A tryptophan on one of the target's helices was the most distinctive residue of this site, lying beside a strand with an edge available for pairing. The target was a universal stress protein from a candidate division WOR-3 bacterium, possibly just one domain of it, and the binder was a 68-residue minibinder.

Target sequence: MIQRILLAINDPTRFRTIARWTIELAASCSAHLLVVYFLPDGNLMANISQTELKNKKIRKNSSQEEIAWQVLYHIEDEAFEQNVRISLIIETGEQFERLKELCNSYQIDLLVVSAESSQNVEKLIQYSPKPVIFFKSDKEV

Starting binder: NEVEFDDDADFIIIIASRDEELLQELLEFLKRLLEIFPDEDFEIEIRIVDDDGGIETPKLKRKRRRRR

In silico complex, binder last:
């Protein structure tokens, strides 16, 4: 029986279809939907510091959290329209390990992730004791 | 080296689980979801996961194309 579904998002340009799909699934199961957004690694910002060191880079770091909340609130609005209970989470750090911790802490029954990262697919198949749905989209606006 | 997707689908869903009964339940939900998204090409691949390394990929019925 599926009571709690965790959806993992890390791409602000490719989340709408997977989120809508997951909300419909949660509604069909009468499940609580938890959505986690993973912020980018801070080391990526250091790698591009040579490009422009000015306020743009500092704003880019602040914009990442603002973007995360914009994505999460969009998903929340859609969940509300379908009477799906939803919880929103922002995480940092290593995505694979944090997903395992979240699944245990919130007693997740089903994990939904984007298949855009090959690292997630292979590790999650091998390590996850819970069912995992991998969603891949070649075309999404 | 990589996961191969044979079809020209717009969206691909891979389900991996050790629990075959849950997979059947999910398939019923997925069939209903496909009716809600009739204009998009989906391919669904099912992977049943063994305890160690073995992955069985049962052949799933091909998705239906809805072209207008």
């Amino acid at each position: 029986m599926i009571q709690r579904i965790l959806l993992a998002i890390n791409d602000p340009t490719r989340f709408r279809t997977i989120a809508r799909w997951t909300i419909e699934l949660a509604a069909s199961c009468s499940a609580h939907l938890l959505v986690v957004y993973f912020l980018p690694d801070g080391n990526l910002m250091a790698n591009i510091s040579q490009t422009e060191l000015k306020n743009k880079k500092i704003r880019k770091n602040s914009s990442q959290e603002e973007i995360a909340w914009q994505v999460l609130y969009h998903i929340e609005d859609e969940a509300f329209e379908q009477n799906v209970r939803i919880s929103l989470i922002i995480e940092t750090g290593e995505q694979f390990e944090r997903l395992k911790e979240l699944c245990n802490s919130y007693q997740i029954d089903l994990l939904v992730v984007s298949a855009e990262s090959s690292q997630n697919v292979e590790k999650l198949i091998q390590y996850s004791p819970k069912p995992v749905i991998f969603f891949k989209s070649d075309k999404e606006v | 080296n990589e996961v191969e997707f044979d079809d020209d689908a717009d969206f691909i869903i891979i389900i991996a689980s050790r629990d075959e009964e849950l997979l059947q339940e999910l398939l019923e939900f997925l069939k209903r979801l496909l009716e809600i998204f009739p204009d998009e090409d989906f391919e669904i691949e099912i992977r049943i996961v063994d305890d160690d390394g073995g992955i069985e990929t049962p052949k799933l019925k091909r998705k239906r194309r809805r072209r207008r």

All structures and binding effects described here were predicted by computer, and none was measured at the bench.

At the start, the binder's first strand paired with the target's strand from Val132 to Lys136, while its first helix lay against the target helix bearing Trp21. Each step made one replacement in the template, meaning the best design so far.

## Step 1: F37I

Replacing Phe37, in the loop after the binder's first helix, with isoleucine was predicted to be harmless. The ring had rested on the target's Arg20, Trp21 and Glu24, whereas isoleucine only grazed Trp21. Those contacts apparently counted for little in this setting. With nothing gained overall, the template kept Phe37.

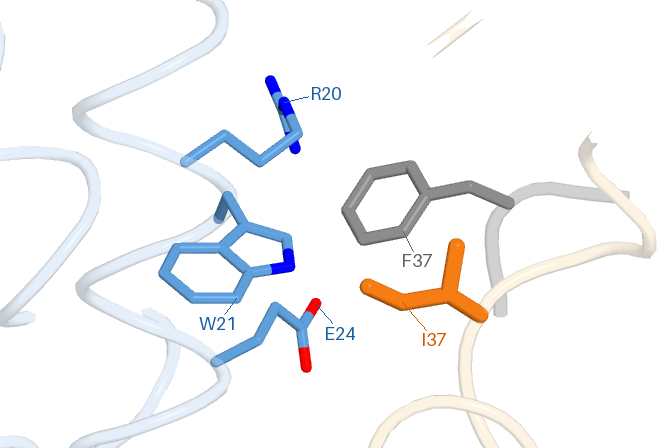
F37I beside the target's Arg20, Trp21 and Glu24, with the old side chain in gray, the new one in orange and target residues in blue. Throughout, dashed lines are the polar contacts of just the one model drawn; only those that persist from model to model count as bonds in the text.

## Step 2: I15V

I15V, in the binder's first strand, scored level with the template. Valine is a carbon shorter than isoleucine but equally suited to strands, and it still packed against the target's Ile133. Ile15 stayed.

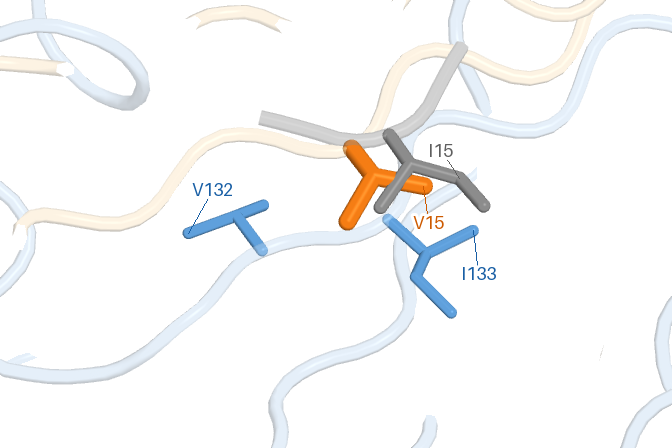
I15V with the target's Val132 and Ile133.

## Step 3: I12N

With I12N, in the same strand, the design was expected to be a stronger binder, and it became the template. Asparagine kept the backbone hydrogen bond to the target's Lys136 but gave up isoleucine's packing against that residue. Elsewhere, the backbone of binder Val3 gained a hydrogen bond to the target's Glu122. A polar side chain plausibly suited the charged surroundings of Lys136 and Asp138 better than a hydrocarbon.

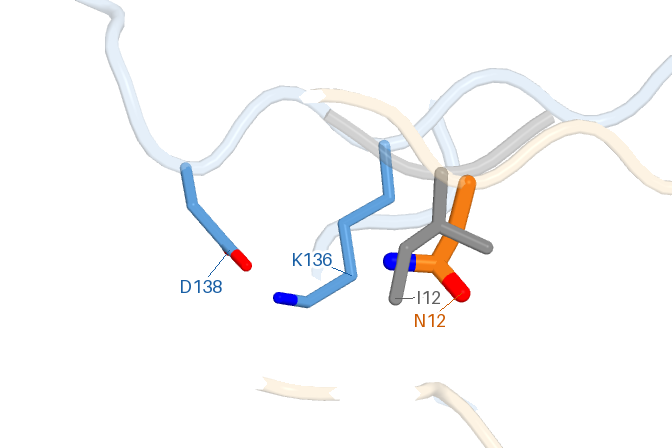
I12N near the target's Lys136 and Asp138.

## Step 4: N12E

N12E scored below the template, so Asn12 remained. Glutamate kept the backbone bond and packed against the target's Lys136, but the binder's Phe5 lost its contact with that lysine, and its Val3 left the target's Val121 and Glu122. Polarity alone seemed insufficient: the longer, negative side chain may have displaced the binder's N-terminal loop or been repelled by the target's Asp138.

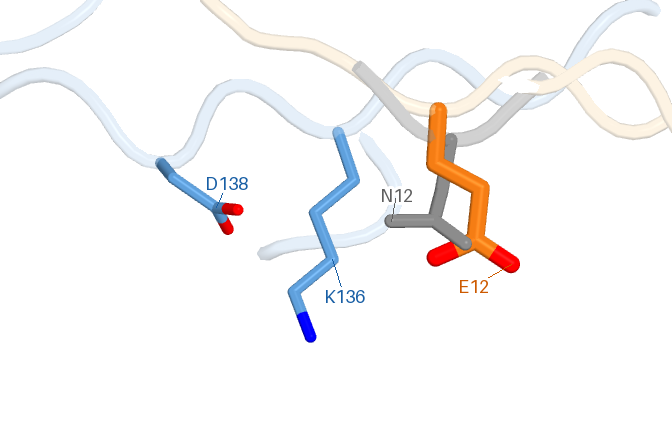
N12E near the target's Lys136 and Asp138.

## Step 5: V49W

Tryptophan in place of the binder's loop residue Val49 was predicted to be harmful and was dropped. Valine had only brushed the target's Ile125, while the large ring lay against Gln126. However, the bond from binder Val3 to target Glu122 disappeared, suggesting that the added bulk disturbed its neighbours.

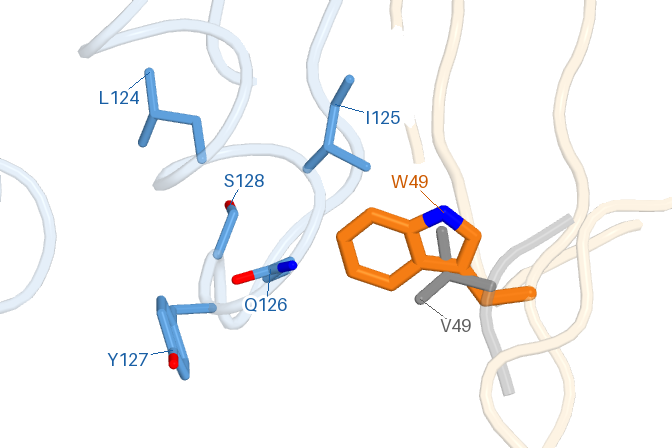
V49W beside the target's residues Leu124 to Ser128.

## Step 6: F29M

F29M, in the binder's first helix, made no real difference to predicted binding. Phenylalanine had covered the target's Leu25 and Ser28, and methionine covered Leu25 and Cys29. A flexible hydrophobic chain apparently served as well as a ring, and Phe29 was retained.

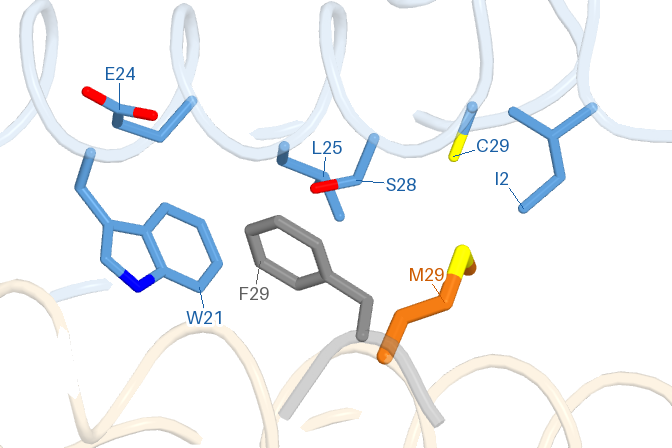
F29M among the target's Ile2, Trp21, Glu24, Leu25, Ser28 and Cys29.

## Step 7: N1H

At the binder's N-terminus, N1H was predicted to be harmless. Asparagine and histidine both made only glancing contact with the target's Glu122, so there was probably little to gain or lose. The template was unchanged.

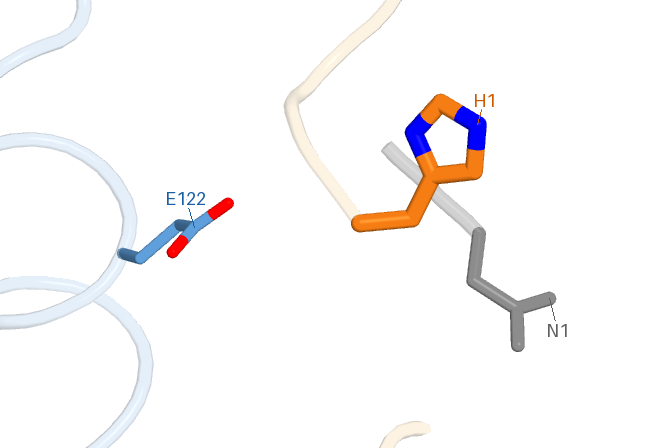
N1H near the target's Glu122, with the old binder laid onto the new pose.

## Step 8: L30S

L30S, in the binder's first helix, scored above the template and was carried forward. Leucine had packed against the target's Trp21, which the small serine hardly reached. Meanwhile binder Phe37 gained contact with the target's Thr17, and binder Phe11 with Lys139. Removing bulk beside the tryptophan may have let neighbouring parts of the binder settle more comfortably.

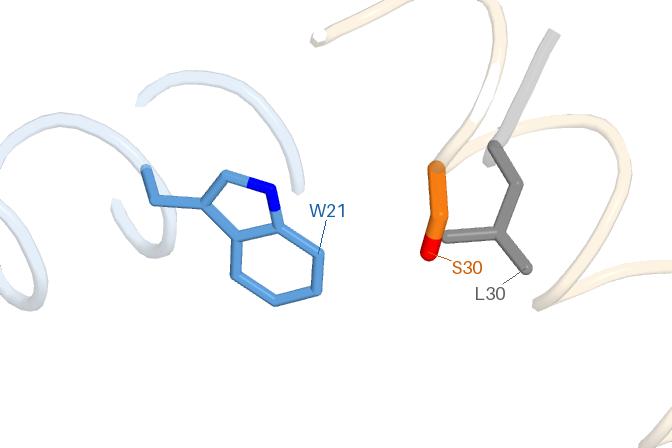
L30S next to the target's Trp21.

## Step 9: N12A

The N12A design was expected to be a much weaker binder and was discarded. In the current template, Asn12 hydrogen-bonded to the target's Asp138 as well as pairing with the backbone of Lys136. Alanine kept only the backbone bond, and binder Val3 again lost the target's Val121 and Glu122. Since asparagine had outdone isoleucine, glutamate and alanine, its short, neutral amide seemed to be what this spot favored.

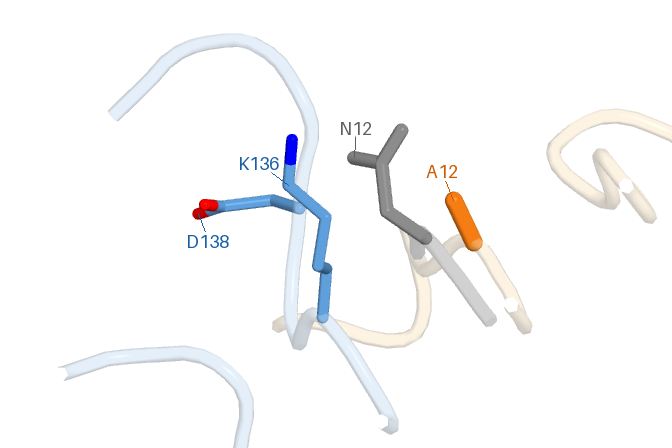
N12A near the target's Lys136 and Asp138.

## Step 10: R32V

R32V, in the binder's first helix, was predicted to be harmful, and Arg32 stayed. Arginine had only skimmed the target's Ser28, and valine made no lasting contact. So small a change at the interface hardly explained the result, though valine's poor fit to helices may have contributed.

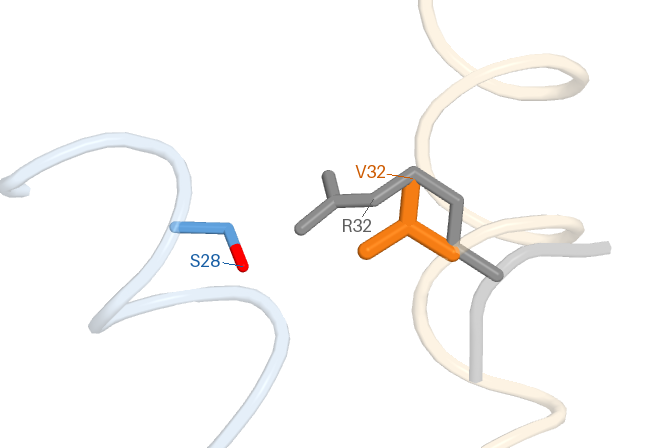
R32V near the target's Ser28.

## Step 11: L33A

L33A, one residue further along, scored far above the template and took its place. Leucine had contacted the target's Trp21 and Glu24, and alanine, though smaller, touched both of these and Leu25 too. Binder Ser30 now packed against Trp21 and hydrogen-bonded to it through the backbone, while binder Leu26 regained the target's Ile2. The likely explanation was that a small, helix-favoring residue allowed the two helices to draw closer.

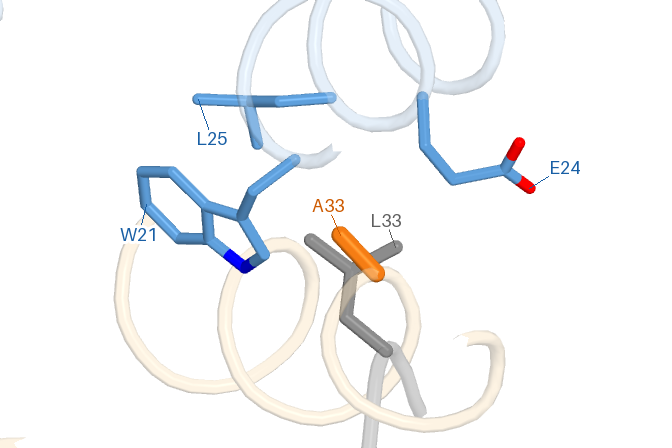
L33A against the target's Trp21, Glu24 and Leu25.

## Step 12: F37I

Made again in the new template, F37I was predicted to be very harmful and was rejected. Phe37 now spanned the target's Thr17, Arg20, Trp21 and Val141, of which isoleucine kept only Val141. Binder Leu34 also lost Trp21, and binder Glu40 lost its salt bridge to the target's Lys139. The same replacement had cost nothing in step 1, so the intervening changes had apparently made the broad ring important.

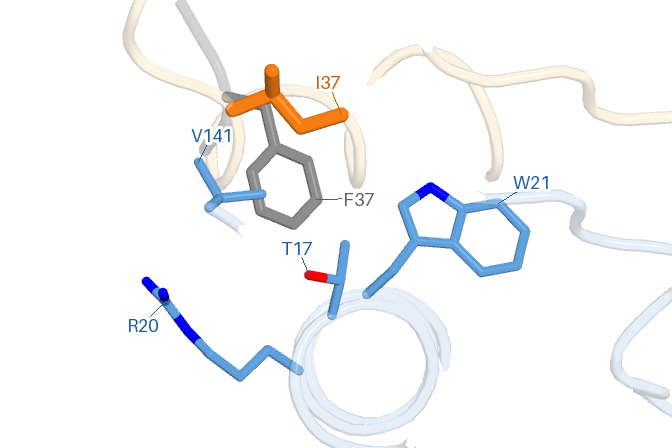
F37I among the target's Thr17, Arg20, Trp21 and Val141.

## Step 13: I36A

I36A, at the end of the binder's first helix, scored about the same as the template. Alanine still met the target's Glu24 but lost isoleucine's contact with Arg20, which seemed dispensable. Ile36 was kept.

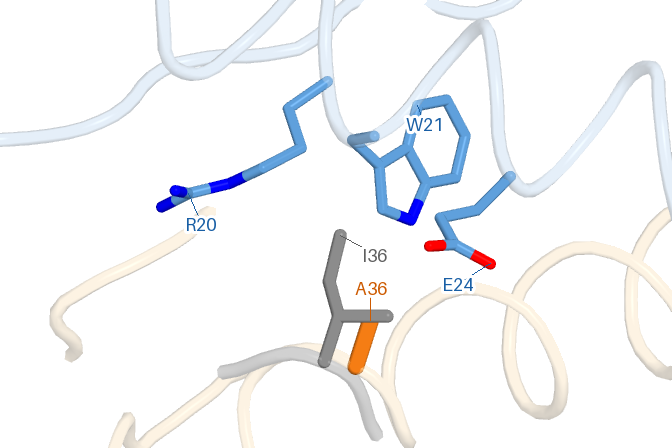
I36A near the target's Arg20, Trp21 and Glu24.

## Step 14: F11I

In the binder's first strand, F11I was predicted to be harmless but was not adopted. Phenylalanine had reached the target's Thr17, Phe135, Ser137 and Val141, while isoleucine held only Phe135. That hydrophobic contact may have sufficed, or a new salt bridge from binder Asp7 to target Lys136 may have compensated.

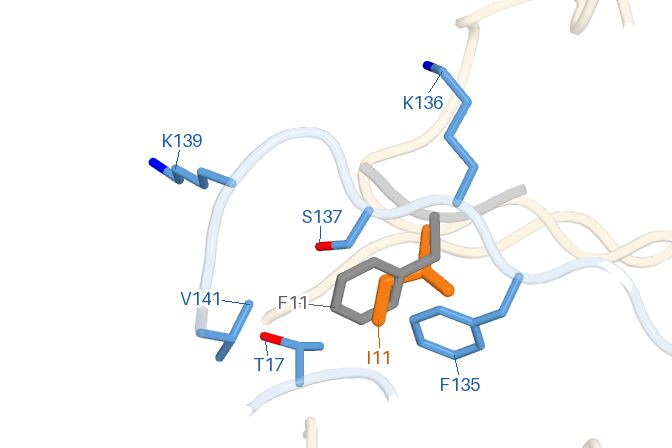
F11I with the target's Thr17, Phe135, Lys136, Ser137, Lys139 and Val141.

## Step 15: E2K

Reversing a charge in the binder's N-terminal loop, E2K left predicted binding about where it was. Glutamate had packed against the target's Glu122 and bonded to it through the backbone, whereas lysine scarcely touched it. The opposite charges formed no salt bridge, and Glu2 remained.

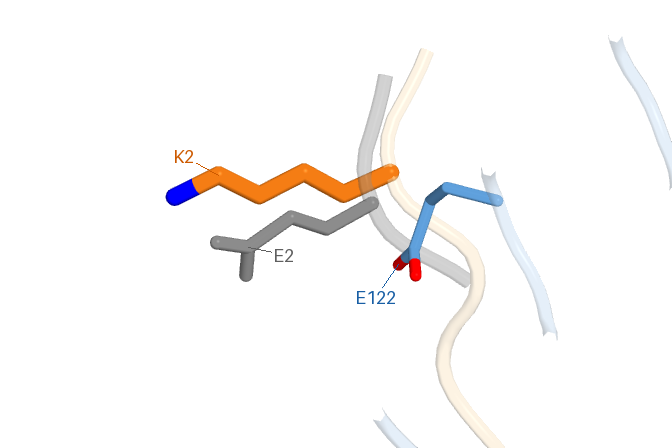
E2K near the target's Glu122.

## Step 16: D7L

D7L, in the same loop, scored far below the template and was set aside. Aspartate had only grazed the target's Asp138, and leucine found no steady partner, so the contacts did not account for the drop. Aspartate may have helped to shape the loop.

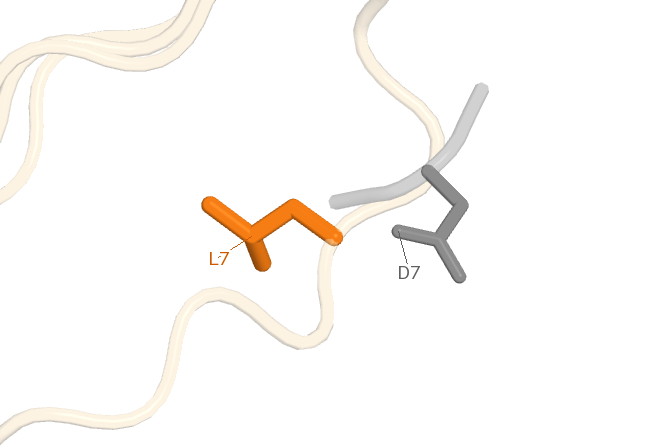
D7L, with the old binder laid onto the new pose and no target residue close enough to be drawn.

## The resulting design and the site

The best design came from step 11 and carried I12N, L30S and L33A. It was expected to be a much stronger binder than the starting design, and its interface was predicted with confidence.

Final binder: NEVEFDDDADFNIIIASRDEELLQELLEFSKRALEIFPDEDFEIEIRIVDDDGGIETPKLKRKRRRRR

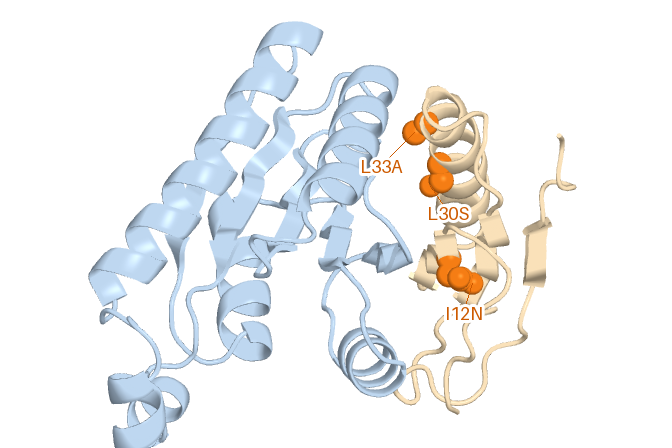
The whole final complex, with the target in pale blue, the binder in pale orange and the side chains that differ from the start as orange spheres.

The predictions favored a binder that paired backbone to backbone with the target's Val132, Phe134, Lys136 and Asp138, using positions 16, 14, 12 and 10. Hydrophobic side chains at binder positions 11, 13 and 15 covered the target's Phe135, Trp21 and Ile133, with smaller ones tolerated at 11 and 15. Position 12 did best with asparagine, and worse with a hydrophobic, acidic or very small residue.

Around the target's Trp21, the predictions favored small residues over leucine at binder positions 30 and 33 and, with those in place, the aromatic ring of Phe37. Binder positions 1, 2, 29 and 36 accepted the replacements tried. The other changes to avoid were a bulky ring at 49, valine for Arg32 and leucine for Asp7, even though the original residues there hardly touched the target.